How does a small helical protein grip a surface that mixes oily side chains, exposed backbone and negative charge? This site on a DUF1844 domain-containing protein from a Candidatus Bathyarchaeota archaeon has all three, and any polar group that a binder covers needs a partner to replace the water it loses.

Target sequence: MSDPSGQPVELLQLDIEEILQFFISVTSTKSVLYLGANLTADQEPNKDLEKARISIDTTRMLVETLKPLISKEEAKQLNEVVSNLQLAYVKEAD

Starting minibinder, 87 residues: SSALRKLIRMMRELERLLVEIIRSAEESGLPEIRIETLEQILEMAVLLRRRAERKLGPGGYPPTEEELEVDEAIEEILRRRALRKAQ

A model of the two together, with the target as the first chain:
């Protein structure tokens, strides 16, 4: 370990918007996987609509929390991601 | 700074997985809107990683050769996305 800082809990030193953006990235990716996308083309999907709904709702709530901390342009982009996930969910649940 | 290096590493791992997921979605014929959503998620992941890299400073996280190869794949995916949006 060449880091001289000796940080006791390294992730807690991130600003809240960095933490929220990372979690949004993770939960939105999980949402698409639960809707039936795969890590590789030759794997069977891990489709799970109940977990898709949970991860999409979580993504939406994280985006709502982040919006006051980012630009209007970034907020519009994140809102579009949430809307597209919600539409995909409705289509798969039909 | 150790936290920033760990964040950058986690983001690069997520970027690699997103590239694989996008390629799988294209091969499986998933709807274009879903591929576009994945590409948008990838773009935002890259933006967060670049912000962390700027805070860390030059040479704070030297990328591996594998990570540089993923950067080339990301650039190709985002270039194709930009061309589609221009049509």
């Amino acid at each position: 370990m060449s880091d001289p800082s000796g940080q006791p809990v390294e992730l807690l030193q991130l600003d809240i918007e960095e933490i929220l953006q990372f979690f949004i990235s993770v939960t939105s990716t999980k949402s698409v996987l639960y809707l039936g996308a795969n890590l590789t083309a030759d794997q069977e999907p891990n489709k799970d609509l109940e977990k898709a709904r949970i991860s999409i709702d979580t993504t939406r709530m994280l985006v709502e929390t982040l919006k006051p901390l980012i630009s209007k342009e970034e907020a519009k982009q994140l809102n579009e991601v949430v809307s597209n996930l919600q539409l995909a969910y409705v289509k798969e649940a039909d | 700074s150790s936290a920033l290096r760990k964040l950058i590493r986690m983001m690069r791992e997520l970027e690699r997985l997103l590239v694989e997921i996008i390629r799988s979605a294209e091969e499986s014929g998933l709807p274009e809107i879903r591929i576009e959503t994945l590409e948008q998620i990838l773009e935002m992941a890259v933006l967060l990683r670049r912000r962390a890299e700027r805070k860390l400073g030059p040479g704070g996280y030297p990328p591996t050769e594998e990570e540089l190869e993923v950067d080339e794949a990301i650039e190709e995916i985002l270039r194709r996305r930009a061309l589609r949006k221009a049509q």

All structures and binding outcomes here come from a computational model, not from measurement. Each design is compared with the parent sequence, the best one so far. Substitutions are always in the binder, and the residues they contact are the target's.

What follows from changing methionine 11 to tyrosine in the binder's first helix, where the methionine rests against target Phe22?

Prediction: A large gain in computed binding. The tyrosine keeps the Phe22 contact and adds a hydrogen bond to that residue's backbone, which probably anchors the ring. This design becomes the parent sequence.

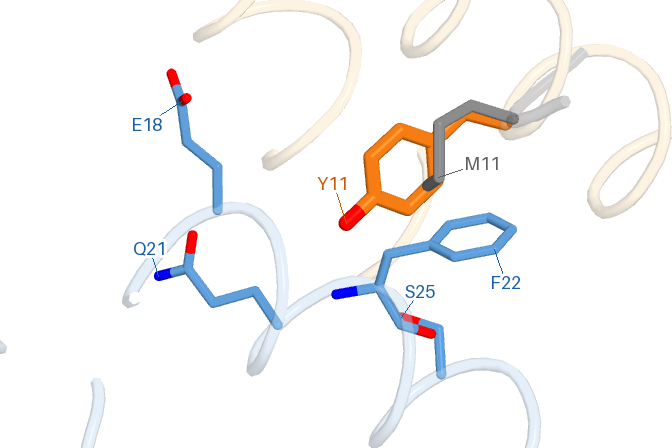
Methionine 11 to tyrosine near target Phe22 and Ser25, with the old side chain gray, the new one orange and target residues blue. Each close-up shows one of several predicted models, with close polar atoms joined by dashes; the text goes by what most predictions agree on, which may be fewer bonds.

Binder Tyr11 both touches Phe22 and bonds to its backbone. How does tyrosine 11 to phenylalanine fare?

Prediction: Computed binding goes down sharply. The ring lies against Gln21 and Phe22, but the backbone bond is gone. Only a hydroxyl has been removed, which suggests that this group matters more than aromatic bulk alone. Tyrosine stays.

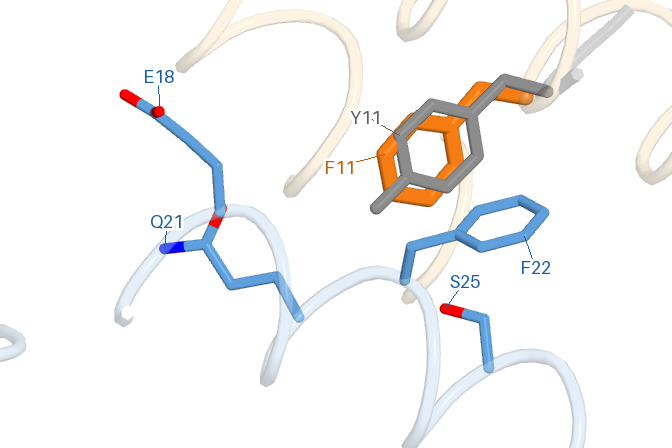
Tyrosine 11 to phenylalanine, beside target Gln21 and Phe22.

At the start of the first helix, binder Ser2 hydrogen-bonds to Glu10. What does serine 2 to lysine do?

Prediction: The design ranks about the same and is not kept. Lysine forms a salt bridge with Asp3 instead, perhaps exchanging one polar contact for another of similar worth.

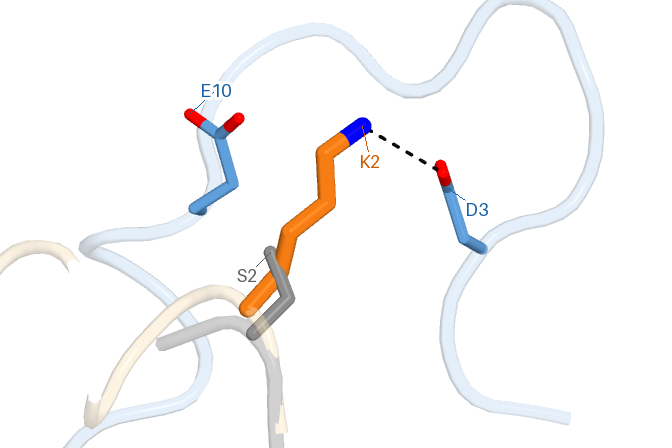
Serine 2 to lysine, with target Asp3 and Glu10.

In the second helix, binder Ile41 sits against Ser28 and binder Lys55 pairs with Glu18. What comes of isoleucine 41 to alanine together with lysine 55 to leucine?

Prediction: A large predicted loss, so both are dropped. The binder cannot be placed reliably, leaving no new contacts to interpret. Lost packing, lost charge or both could be responsible.

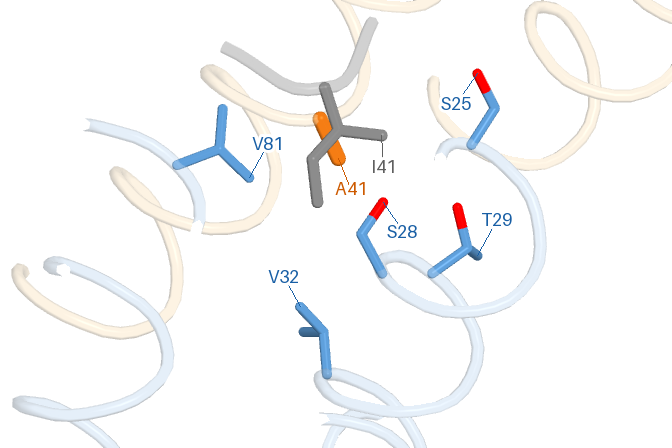
Isoleucine 41 to alanine, among target Ser28, Val32 and Val81.

Again opposite target Ser28, what is the effect of isoleucine 41 to tyrosine alone?

Prediction: This is expected to be a much weaker binder, and its placement is again uncertain. The space between the target's helices is plausibly too tight for a large ring with a polar tip. Isoleucine stays.

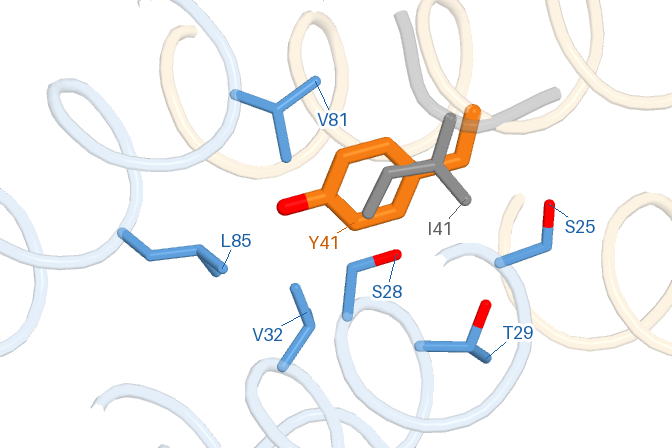
Isoleucine 41 to tyrosine, among target Ser28, Val81 and Leu85.

Binder Ile21, in the first helix, meets Leu33 and Leu39. How does isoleucine 21 to alanine compare?

Prediction: Computed binding is essentially unchanged, and the parent sequence stands. Alanine still reaches Leu39, so the extra contact with Leu33 appears dispensable.

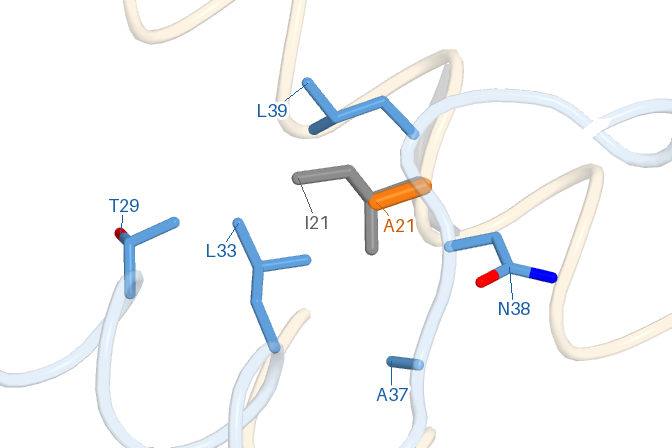
Isoleucine 21 to alanine, near target Leu33 and Leu39.

Binder Leu4 grazes Leu14 and Glu18, binder Lys6 pairs with Glu10 while contacting Ser5 and Leu11, and binder Ile41 meets Ser28. What results from leucine 4 to phenylalanine, lysine 6 to serine and isoleucine 41 to valine?

Prediction: The design ranks far worse and is discarded. Phenylalanine settles against Leu14 and Glu18, serine hydrogen-bonds to Glu10, and valine retains Ser28. Valine may underfill a sensitive position, but no single substitution can be blamed.

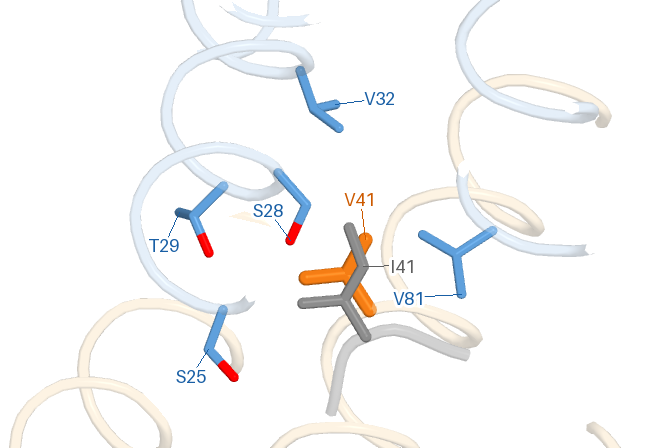
Isoleucine 41 to valine, near target Ser28 and Thr29.

Given the salt bridge from binder Lys6 to Glu10, what does reversing the charge, lysine 6 to glutamate, do?

Prediction: No appreciable change in computed binding, and lysine remains. Glutamate lies against Glu10 without the bridge. Charge pairing here seems to contribute little, possibly because water screens it.

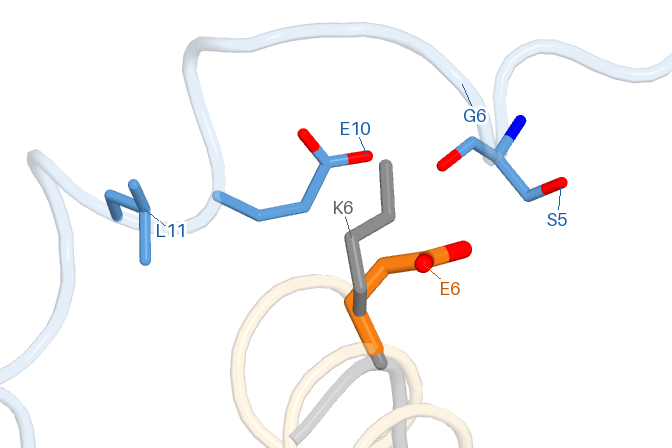
Lysine 6 to glutamate, beside target Glu10 and Leu11.

Binder Ala3 touches Leu14, binder loop residue Arg34 bonds to the Leu35 backbone and pairs with Glu92, and binder Thr37 meets Asn84 and Leu85. What about alanine 3 to lysine, arginine 34 to tyrosine and threonine 37 to asparagine?

Prediction: The set is predicted to diminish binding greatly and is dropped. Lysine contacts Gln13, tyrosine hydrogen-bonds to Glu92 and the Leu35 backbone, and asparagine adds a bond to the Asn84 backbone. The salt bridge disappears, but so many contacts persist that the size of the loss is unexplained.

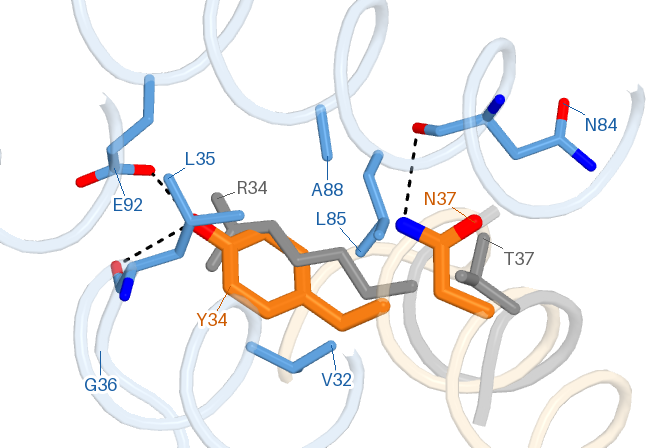
Arginine 34 to tyrosine and threonine 37 to asparagine, near target Leu35, Asn84 and Glu92.

Binder Leu7 covers Leu14 and Phe22, while binder Met44, in the second helix, spans Ser25 and Leu78. How do leucine 7 to isoleucine and methionine 44 to asparagine fare?

Prediction: Computed binding goes down, and neither is kept. Isoleucine retains both partners, whereas asparagine only brushes Gln77, Leu78 and Val81. A short polar side chain may suit this oily patch poorly, though the altered branching at position 7 could also matter.

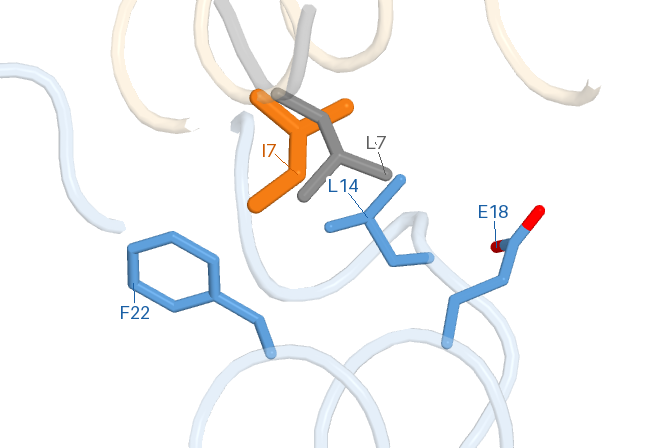
Leucine 7 to isoleucine, with target Leu14 and Phe22.

Binder Ser24 hydrogen-bonds to the loop backbone at Thr40 and Ala41. What happens when serine 24 to threonine joins leucine 7 to tyrosine, by Leu14 and Phe22, and threonine 37 to leucine, by Asn84 and Leu85?

Prediction: A large predicted loss leaves the parent sequence in place. Threonine touches the loop without bonding to it. Tyrosine leaves Phe22 and hydrogen-bonds to Gln21 and the Glu18 backbone, while leucine adds Val32. The new contacts apparently fail to repay the old, although the cause is not isolated.

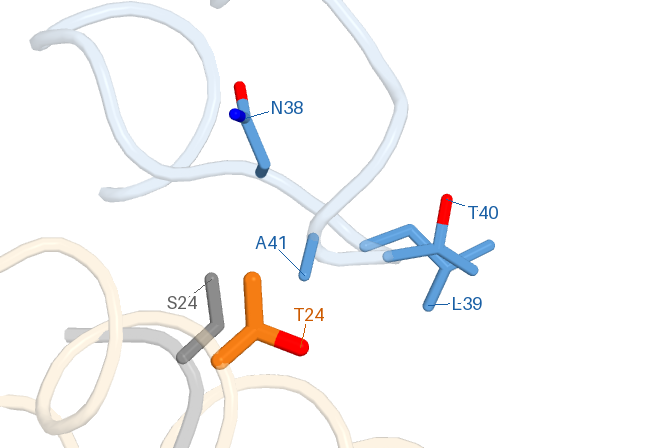
Serine 24 to threonine, beside target Asn38, Thr40 and Ala41.

Along the first helix, binder Leu14 meets Ser25 and Thr29, binder Glu20 skims Leu39, and binder Ser24 holds the loop backbone. What follows from leucine 14 to valine, glutamate 20 to tryptophan and serine 24 to alanine?

Prediction: The design ranks far worse and is set aside. Valine contacts Phe22 instead, tryptophan hardly reaches Leu39, and alanine has no hydroxyl for the loop. Poorer packing and missing hydrogen bonds may both contribute.

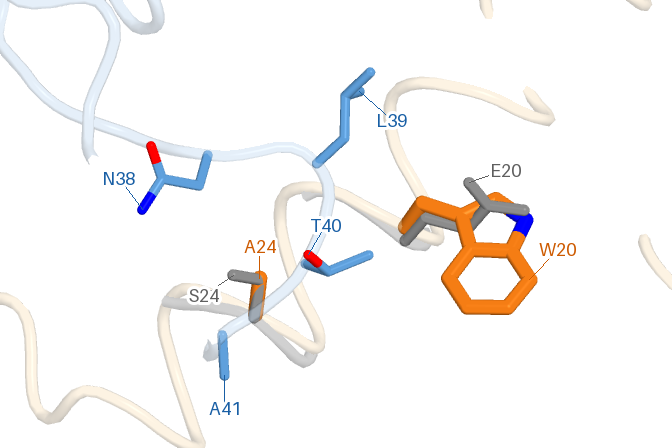
Serine 24 to alanine and glutamate 20 to tryptophan, near target Leu39, Thr40 and Ala41.

Binder Leu30, in a loop, touches Ala37, and binder Arg84, in the third helix, has no lasting target contact. What do leucine 30 to lysine and arginine 84 to lysine do?

Prediction: The pair is predicted to boost binding and enters the parent sequence. Neither lysine holds on to the target. Nearby, binder Ile33 gains Val32 and Leu35, binder Arg34 releases Leu35 and Glu92, and binder Glu32 approaches the like-charged Glu92. The loop may settle more favorably, but these mixed changes give no clear explanation.

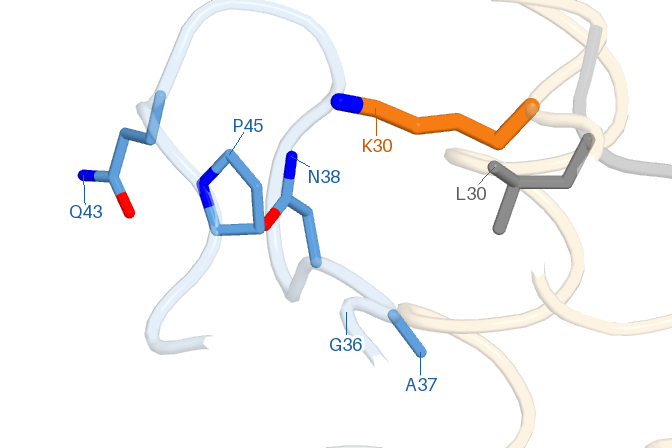
Leucine 30 to lysine, near target Ala37 and Asn38.

Binder Ala3 now meets Glu10 and Leu14, binder Leu4 grazes Leu14 and Glu18, and binder Pro31 has no regular partner. What results from alanine 3 to asparagine, leucine 4 to proline and proline 31 to arginine?

Prediction: This is expected to be a weaker binder and is not retained. Asparagine bonds to Gln13, proline makes no lasting contact, and arginine only skims Glu92. Proline may disturb the first helix, consistent with binder Leu7 losing Phe22 and binder Leu14 losing Thr29, but it is not tested alone.

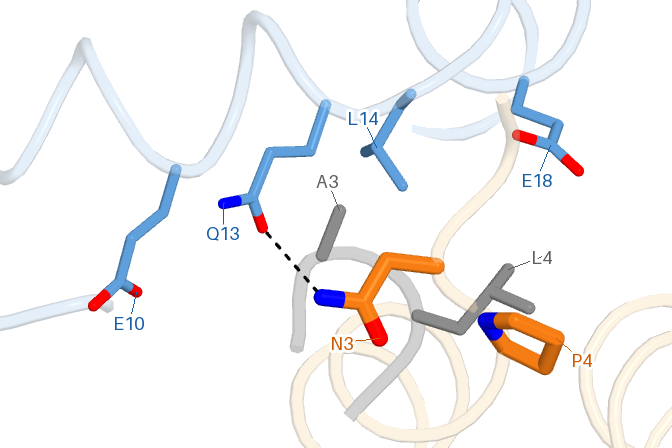
Alanine 3 to asparagine and leucine 4 to proline, near target Gln13 and Leu14.

With binder Ile41 against Ser28 and binder Leu48 against Gln21, how do isoleucine 41 to threonine and leucine 48 to alanine compare?

Prediction: A predicted loss, so the parent sequence holds. Both contacts survive, but the smaller side chains probably bury less nonpolar surface. Their shares cannot be separated.

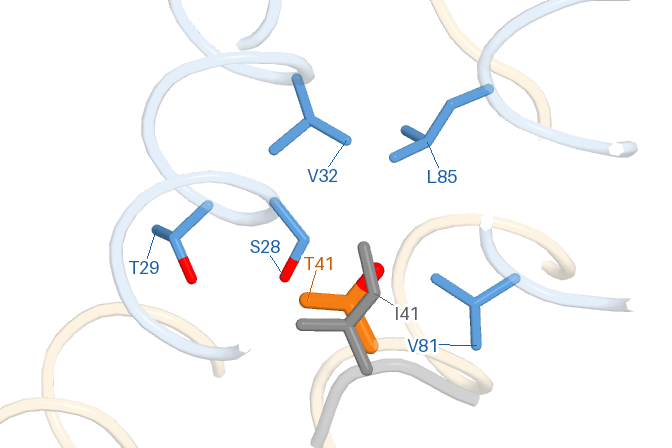
Isoleucine 41 to threonine, among target Ser28, Val32 and Val81.

Binder Ala25 and Leu47 lack consistent target contacts, while binder Leu48 touches Gln21. What comes of alanine 25 to serine, leucine 47 to methionine and leucine 48 to tyrosine?

Prediction: Computed binding goes up, and all three are carried forward. Serine remains unengaged, methionine reaches Glu74 and Gln77, and tyrosine keeps Gln21 while touching and hydrogen-bonding to Glu74. The second helix's broader footprint is the likely reason, with no one substitution proven responsible.

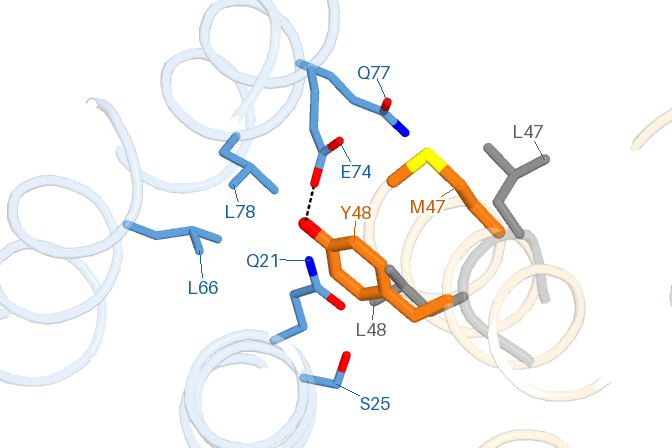
Leucine 48 to tyrosine and leucine 47 to methionine, with target Gln21, Glu74 and Gln77.

Binder Tyr11 bonds to the Phe22 backbone, binder Met47 meets Glu74 and Gln77, and binder Tyr48 bonds to Glu74. What about tyrosine 11 to phenylalanine, methionine 47 to phenylalanine and tyrosine 48 to leucine?

Prediction: The design ranks far worse and is dropped. The new side chains touch Phe22, Glu74 and Gln21 respectively, but both hydrogen bonds vanish. Judging by its earlier effect alone, the substitution at position 11 could explain much of this.

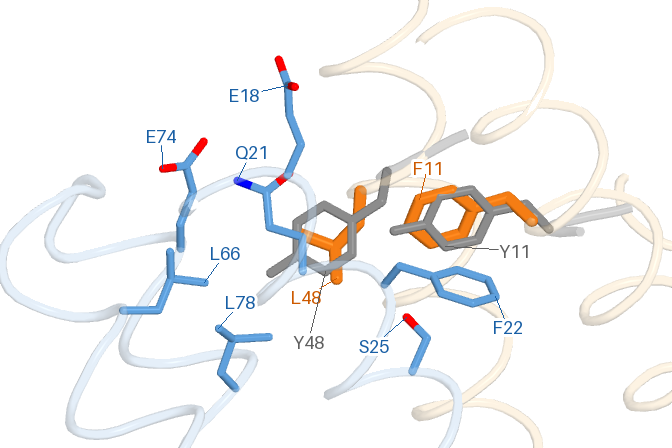
Tyrosine 48 to leucine and tyrosine 11 to phenylalanine, near target Gln21, Phe22 and Glu74.

Binder Glu20 brushes Asn38 and Leu39, binder Glu32 pairs with Lys47 but lies near Glu92, and binder Ile33 covers Val32 and Leu35. What do glutamate 20 to alanine, glutamate 32 to glycine and isoleucine 33 to valine do?

Prediction: Computed binding stays about level, and the parent sequence is retained. Alanine and valine preserve the earlier contacts. Glycine removes both an attraction and a repulsion, which may cancel.

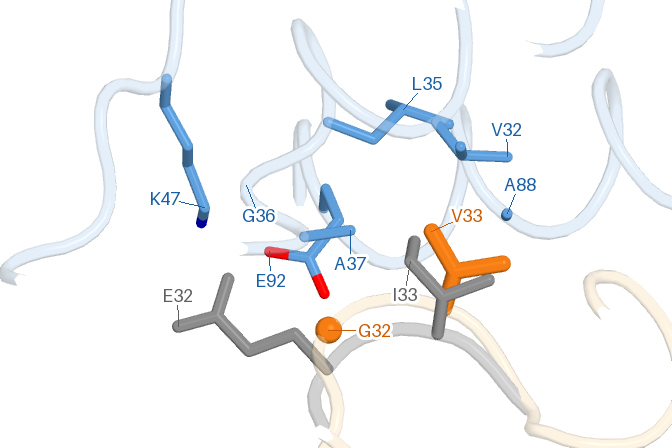
Isoleucine 33 to valine and glutamate 32 to glycine, near target Val32, Leu35, Lys47 and Glu92.

The best design overall is: SSALRKLIRMYRELERLLVEIIRSSEESGKPEIRIETLEQILEMAVMYRRRAERKLGPGGYPPTEEELEVDEAIEEILRRRALKKAQ

This binder carries Tyr11, Ser25, Lys30, Met47, Tyr48 and Lys84. It ranks far better than the start, and its interface is predicted with confidence.

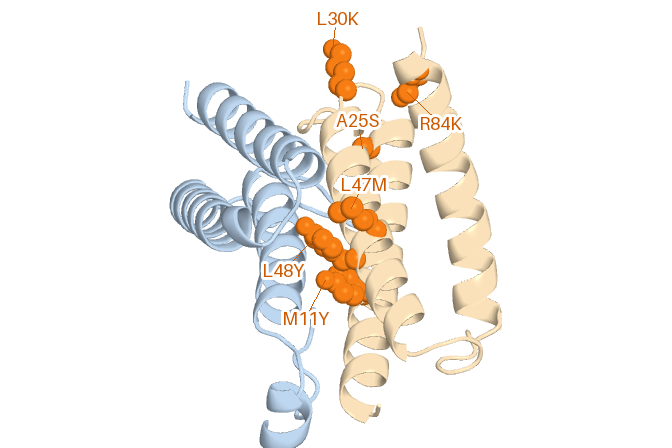
The final complex, with the target pale blue, the binder pale orange and side chains that differ from the start as orange spheres.

The predictions favor, above all, tyrosine at binder position 11, with its ring on target Phe22 and its hydroxyl bonded to that backbone. They also favor isoleucine at 41, opposite target Ser28: every design replacing it ranks worse, although only tyrosine is tested alone. Combined substitutions more tentatively support binder Leu7, Leu14 and Met44 as nonpolar packing, binder Ser24 beside the target loop, and binder Met47 and Tyr48 extending toward target Glu74. The lysines at 30 and 84 are favored as a pair, for unclear reasons.

Binder positions 2, 6 and 21 tolerate the single substitutions tried, and the salt bridge to target Glu10 seems expendable. The predictions argue against removing the hydroxyl at 11, changing the size of 41, shortening the nonpolar side chains that face the target's helices and, less certainly, putting proline in the first helix.